Biochemist: A tryptophan sits in a loop at this site, among aromatic and charged residues on the neighbouring helices. It belongs to the ribonuclease VapC from an unclassified Candidatus Omnitrophota, and we have a 76-residue minibinder against it.

The target sequence, possibly one domain of the protein: MTFLDTNVILRYFVWDDPVKGERARRLFARIHAGRERVMTSVLVVAEVVWVAESQYGYPKVKLIELLQRFLNTPNLEIDRKDLLLAAVNLFELQPIDFIDAYHAVLMQTLGIQQIYSYDTDFDHVAGLRRIEP

The starting binder: MPKKMTPKQRKVYEKYKPYMNFLISLLTFVIGELGGVDPDDVDDEELEEAFKKDVKKVMPELTDEEIRVLFEILRQ

The two are predicted to dock like this:
Amino acid sequence: MTFLDTNVILRYFVWDDPVKGERARRLFARIHAGRERVMTSVLVVAEVVWVAESQYGYPKVKLIELLQRFLNTPNLEIDRKDLLLAAVNLFELQPIDFIDAYHAVLMQTLGIQQIYSYDTDFDHVAGLRRIEP
Amino acid sequence: MPKKMTPKQRKVYEKYKPYMNFLISLLTFVIGELGGVDPDDVDDEELEEAFKKDVKKVMPELTDEEIRVLFEILRQ
Repeated sequence: MTFLDTNVILRYFVWDDPVKGERARRLFARIHAGRERVMTSVLVVAEVVWVAESQYGYPKVKLIELLQRFLNTPNLEIDRKDLLLAAVNLFELQPIDFIDAYHAVLMQTLGIQQIYSYDTDFDHVAGLRRIEP
Repeated sequence: MPKKMTPKQRKVYEKYKPYMNFLISLLTFVIGELGGVDPDDVDDEELEEAFKKDVKKVMPELTDEEIRVLFEILRQ
């Protein structure tokens, strides 16, 4: 079992370094084949999305395509991957960023319906009530 | 990335240059999903067809010919 860090996933998502990208591709090929088992965290996934969007300008539709394929990679363990997959769906359907989509899914799972936030994007999420302090 | 390109390949590459990194990433996922540990173990016809389907899902403006040329560039 090996931990998969943000910068390795980024080379694979954004391909901004062909040498490191090819090394990451070979790693992911071994993971798909069951020759390696890896894990990562929700925080790493969130960072990958944020960097790809903010620094590399990936539009939402392309981010969602790569995210769905990444999260469905066999032999990749992520605690609460189910929340990440649901967050991708919400991210696609609503005008909110991925981190907010993850938190909305987390709240729904926990039965929490109210959020203190200045971000009016939460007003678009069914079943959530945004309040300001 | 290919070191040398034909004039046709260069024309398509320059048109879609801002998306090449995304297209490389997409192709590498498709290879893995088709069971390729080595990229050469995946049938090129099957890979191109899967790649075309997935590219059209997110970039429907691309023609079949443009996708075929992009696939050639990326497979080198």

Structural biologist: Both the complexes and the binding outcomes are computed, not measured. Substitutions are always in the binder, and each trial is compared with the parent, the best design so far.

Biochemist: What does S25→A do in the first helix?

Structural biologist: It is predicted to bind better and becomes the parent. Serine hydrogen-bonds to the backbone of target Y12 and F13. Alanine gives that up, and binder T28 loses its bond to Y12, but packing against target F13 and L66 remains. A small nonpolar group seems to suit this greasy spot.

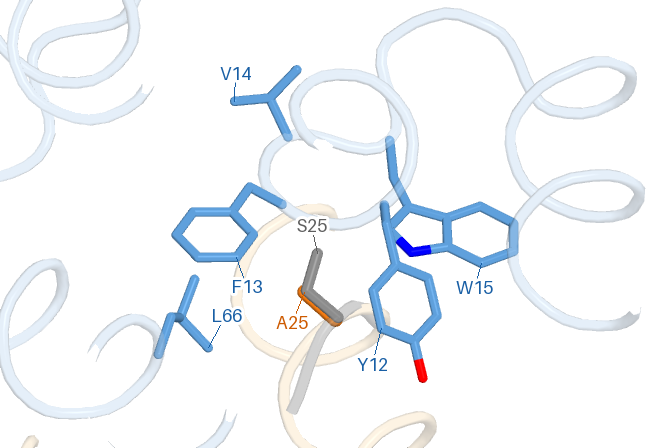
S25→A near target Y12, F13 and L66, with the old side chain gray, the new one orange and target residues blue. Each close-up shows one of several predicted models, with close polar atoms joined by dashes; the text counts only contacts that most of the models share.

Biochemist: Next come I24→K and F29→M, on the same helix.

Structural biologist: Predicted affinity rises, and both are kept. Lysine lies against target W15, as isoleucine did. Methionine retains the contacts with target Y12, F13, L66 and R69 but not F70. Its flexibility may improve the fit, though either substitution could be responsible.

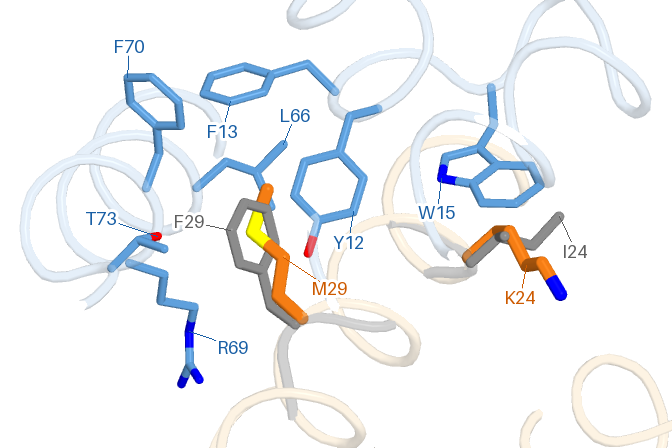
F29→M and I24→K with target Y12, F13, W15, L66, R69 and F70.

Biochemist: And F22→Q?

Structural biologist: It ranks far lower, with no reliable placement of the binder. In the parent, this first-helix ring rests against target Y58, K62 and L66. A polar amide probably cannot replace that broad hydrophobic surface.

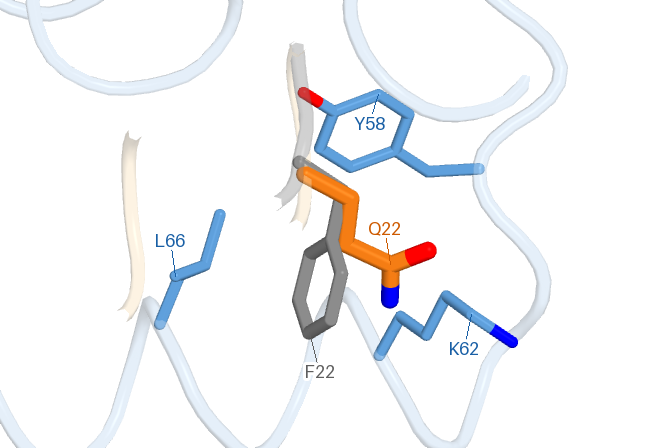
F22→Q overlaid on the parent's pose, beside target Y58, K62 and L66.

Biochemist: What about T28→N, G32→I and A50→E together?

Structural biologist: The design ranks higher, and all three carry forward. Glycine only grazed target H32, whereas isoleucine reaches target Y12, F28, A29 and H32. Asparagine stays against target W15 and R25 but leaves Y12, and the second-helix glutamate makes no lasting contact. Filling the space at position 32 is a plausible explanation, though not an isolated one.

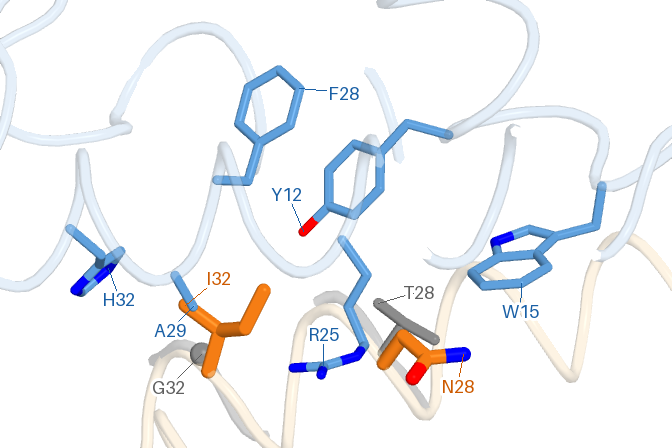
T28→N and G32→I among target Y12, W15, R25, F28, A29 and H32.

Biochemist: Then M29→H with I32→L?

Structural biologist: Predicted affinity falls sharply, so the parent stays. Histidine gains target F70 but loses F13 and L66, while leucine loses target Y12, which binder N28 now touches. A more polar ring and a differently branched chain may both fit this hydrophobic stretch poorly.

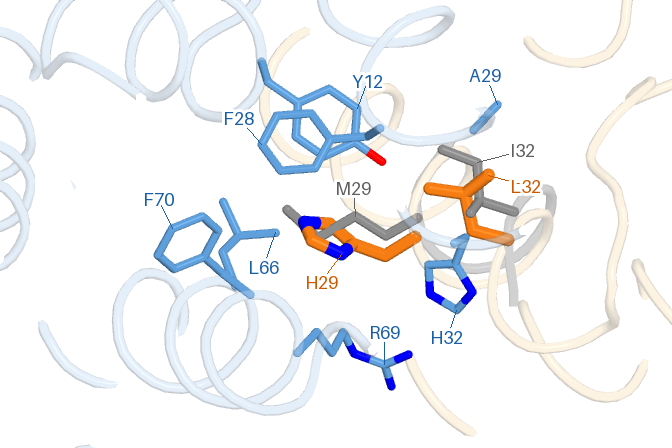
I32→L and M29→H near target Y12, F28, H32, L66 and F70.

Biochemist: How do F22→S, I32→K and E33→D fare?

Structural biologist: They rank much lower, and the complex has no dependable arrangement. Two hydrophobic side chains become polar, and the first-helix acid that pairs with target R69 is shortened. Any of these could contribute.

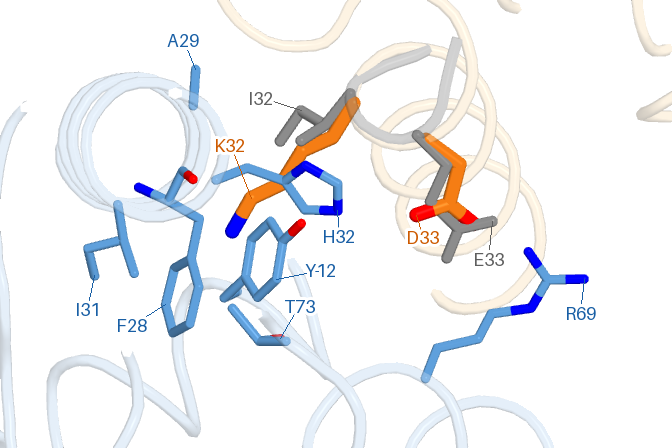
I32→K and E33→D overlaid on the parent's pose, near target Y12, F28, H32 and R69.

Biochemist: What happens with N28→Y?

Structural biologist: Predicted affinity is essentially unchanged, and asparagine stays. Tyrosine meets the same target residues, W15 and R25, so there appears to be room for a ring but little reward.

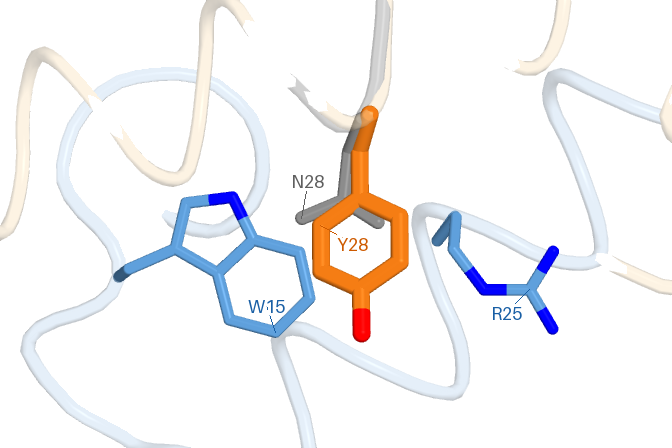
N28→Y beside target W15 and R25.

Biochemist: Now Y19→L in the first helix, with D54→N and K57→I in the second.

Structural biologist: That design is predicted to bind worse and is set aside. Leucine scarcely reaches target K62, which tyrosine lay against. Asparagine reduces the salt bridge with target R69 to a hydrogen bond, and isoleucine loses the bridge to target E65. These losses may outweigh removing an acid from beside E65.

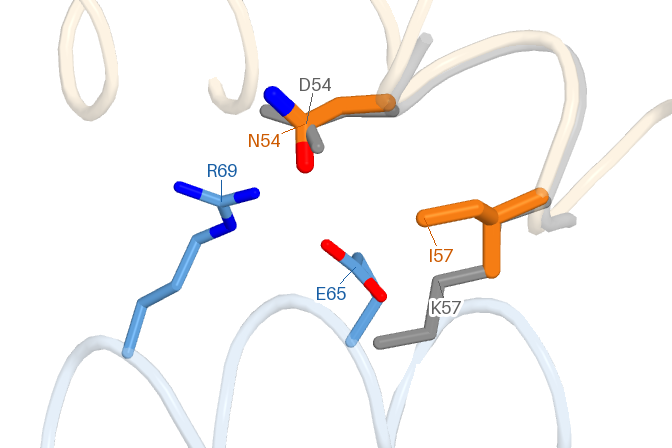
D54→N and K57→I opposite target E65 and R69.

Biochemist: And L26→V, N28→S and P39→G?

Structural biologist: Predicted affinity drops, so none is kept. Valine loses the first-helix leucine's contact with target R69, and glycine, in the loop, loses proline's contact with target R25. Serine keeps asparagine's partners. A new salt bridge from binder D38 to target R25 apparently cannot offset the lost packing.

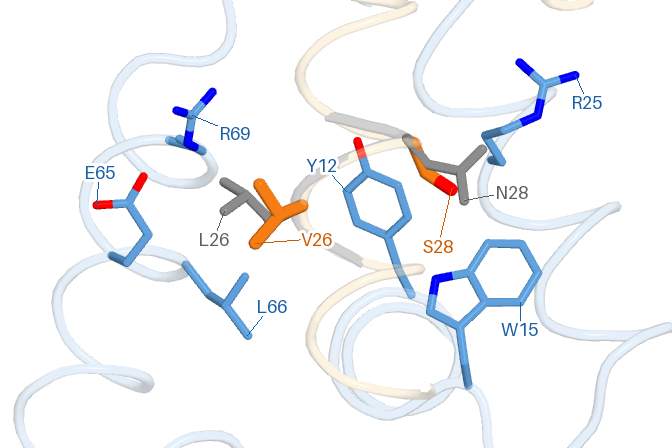
N28→S and L26→V near target W15, R25, L66 and R69.

Biochemist: What does A25→G do?

Structural biologist: It ranks below the parent. Without the methyl group, packing against target F13 and L66 disappears, and binder N21 loses its hydrogen bond to the backbone of target V14. Glycine probably leaves a gap and may also loosen the helix.

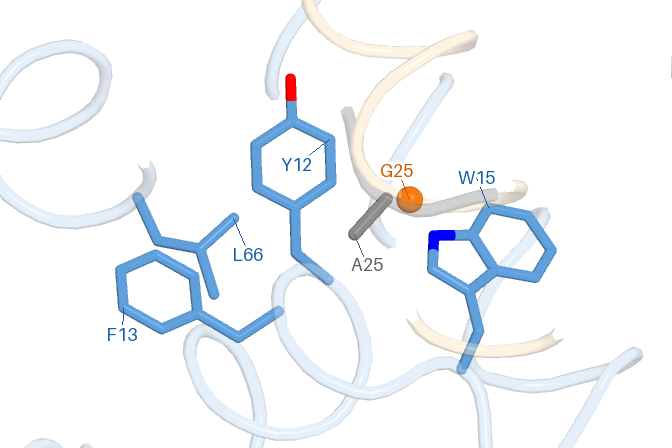
A25→G near target Y12, F13, W15 and L66.

Biochemist: How about F22→Q with I32→P?

Structural biologist: The pair is predicted to bind far worse, and the binder's position becomes uncertain. Glutamine alone already had that effect in an earlier parent. Proline may distort the helix facing target F28 and H32, but its share is unknown.

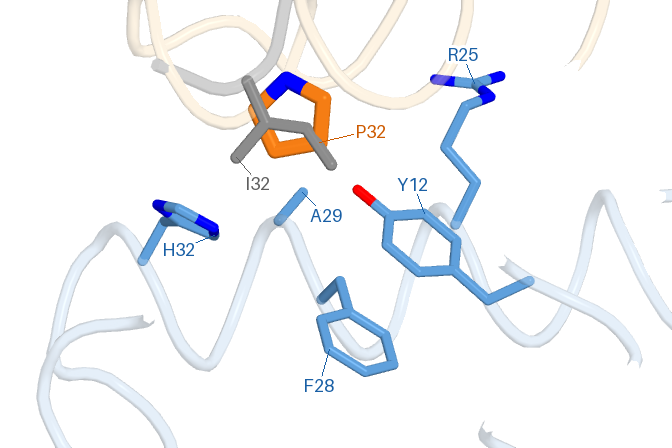
I32→P near target Y12, F28, A29 and H32.

Biochemist: And V37→A, in the loop?

Structural biologist: It ranks about level, so valine remains. Valine only brushes target R25, A29, A33 and R35, while alanine's backbone hydrogen-bonds to R25. This side chain seems to contribute little.

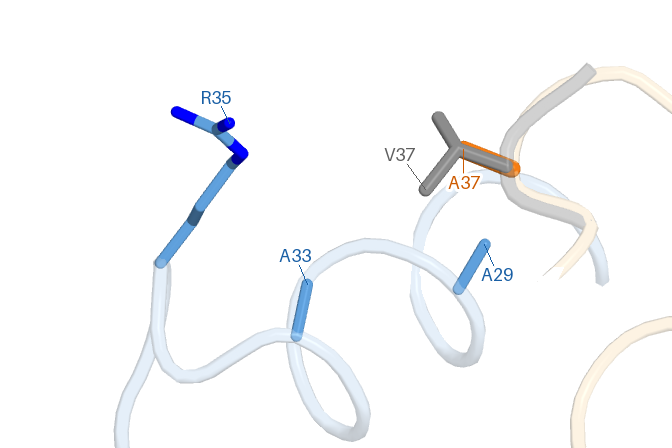
V37→A near target A29, A33 and R35.

Biochemist: Next are P18→K, N21→G and V30→I, all in the first helix.

Structural biologist: Predicted affinity goes up, making this the new parent. The contacts do not explain why. Position 18 has no stable target contact either way, position 30 still just skims target R69, and glycine gives up asparagine's hydrogen bond to target V14 and its close packing against V14 and W15. Removing proline might help the helix, but that is conjecture.

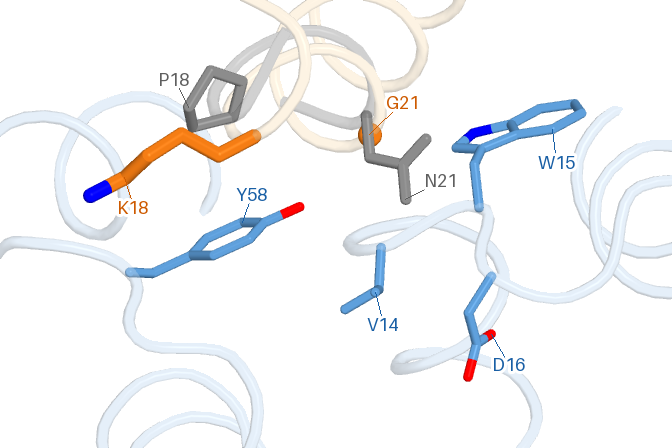
N21→G and P18→K near target V14, W15, D16 and Y58.

Biochemist: What about D54→P?

Structural biologist: The ranking hardly moves, and aspartate is retained. Proline loses the salt bridge to target R69, but it packs against target E65, where aspartate put like charges together. Those effects may cancel.

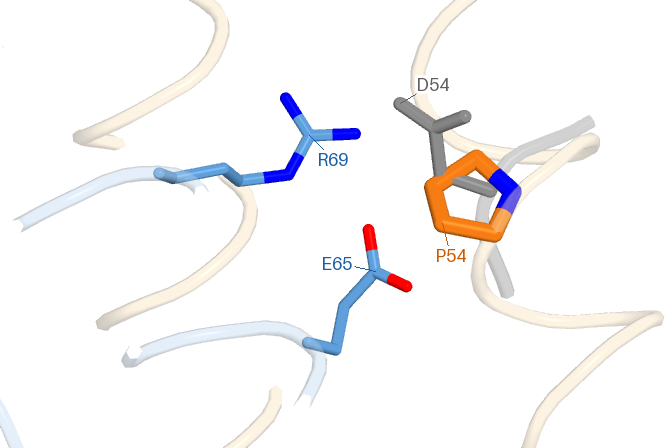
D54→P beside target E65 and R69.

Biochemist: Then A25→V, I32→G and D54→E?

Structural biologist: Predicted affinity falls a long way. Glycine surrenders isoleucine's packing around target F28 and H32. Valine adds contacts with target Y12 and W15, yet binder F22 loses target Y58 and binder K57 loses its bridge to target E65, so the extra bulk may shift the binder. Glutamate keeps aspartate's charge interactions. No single culprit is established, and the parent stands.

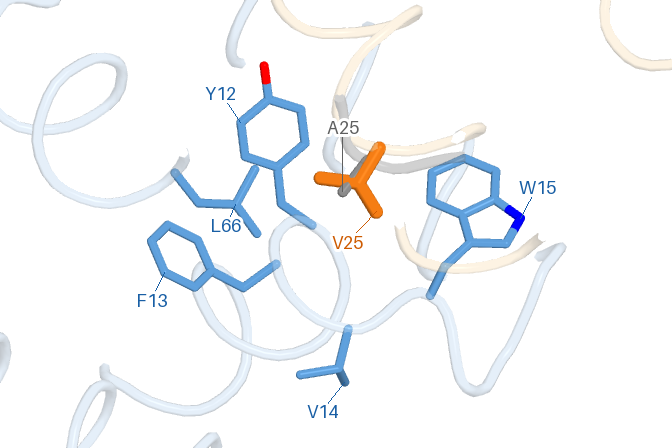
A25→V among target Y12, F13, V14, W15 and L66.

Biochemist: How do E33→Q, V37→R and P39→A compare?

Structural biologist: They rank lower and are dropped. Glutamine offers target R69 a hydrogen bond in place of a salt bridge, arginine brings positive charge close to target R35, and alanine loses the packing against target R25. Each could cost something along this basic surface.

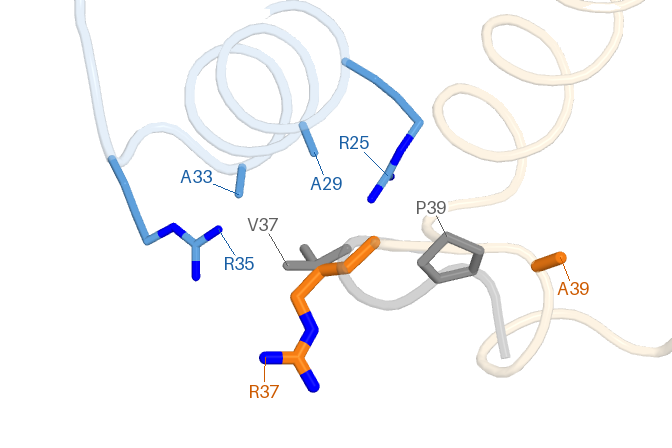
V37→R and P39→A near target R25, A29, A33 and R35.

Biochemist: And F22→H with E33→L?

Structural biologist: This variant is predicted to bind much worse, with no trustworthy docked arrangement. Histidine is smaller and more polar than phenylalanine, and leucine cannot pair with the charge of target R69. Their effects cannot be separated.

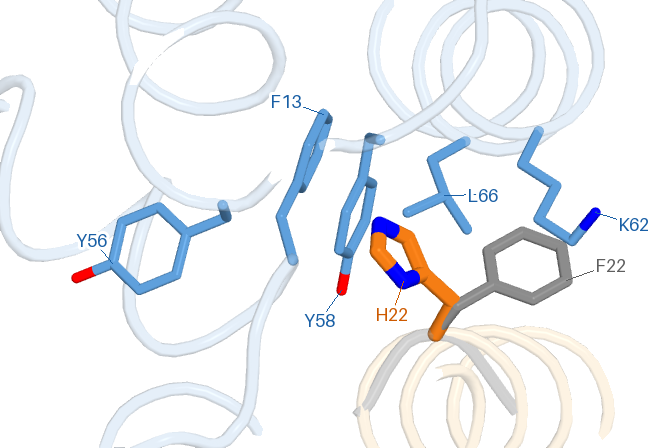
F22→H overlaid on the parent's pose, near target Y58, K62 and L66.

Biochemist: What does L26→G do?

Structural biologist: It ranks far below the parent. Packing against target R69 is gone, binder Y19 loses target K62, and binder F22 loses target L66. Leucine seems to support its neighbours' fit as well as its own, and glycine may destabilize the helix.

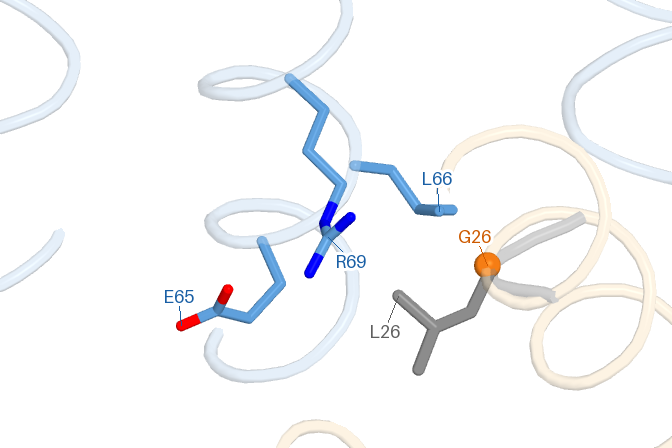
L26→G near target E65, L66 and R69.

Biochemist: Which design comes out best overall?

Structural biologist: The one carrying P18→K, N21→G, I24→K, S25→A, T28→N, F29→M, V30→I, G32→I and A50→E. It ranks far above the start, with a confidently predicted interface.

Its sequence: MPKKMTPKQRKVYEKYKKYMGFLKALLNMIIIELGGVDPDDVDDEELEEEFKKDVKKVMPELTDEEIRVLFEILRQ

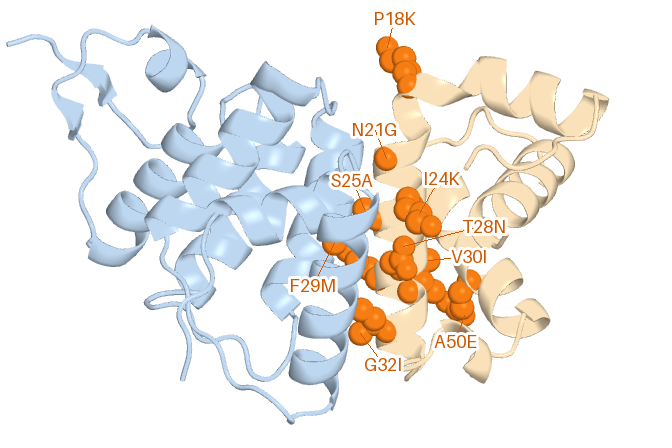
The final complex, with the target pale blue, the binder pale orange and side chains that differ from the start as orange spheres.

Biochemist: So what does this target want from a binder?

Structural biologist: The predictions favor a helix with a closely fitted hydrophobic face. The clearest evidence supports binder F22 against target Y58, K62 and L66, a small alanine at 25 against target F13 and L66, and binder L26 against target R69. Binder M29 and I32 extend that face towards target Y12 and F28, though their support comes from combined substitutions.

Around it, the predictions lean towards keeping binder E33 paired with target R69, binder K57 with target E65, binder Y19 against target K62 and binder P39 against target R25. Positions 28, 37 and 54 each tolerate some change. They disfavor polar replacements at 22 and glycine at 25 or 26. Less certainly, they argue against extra bulk at 25, histidine at 29, giving up isoleucine at 32, and positive charge near target R35.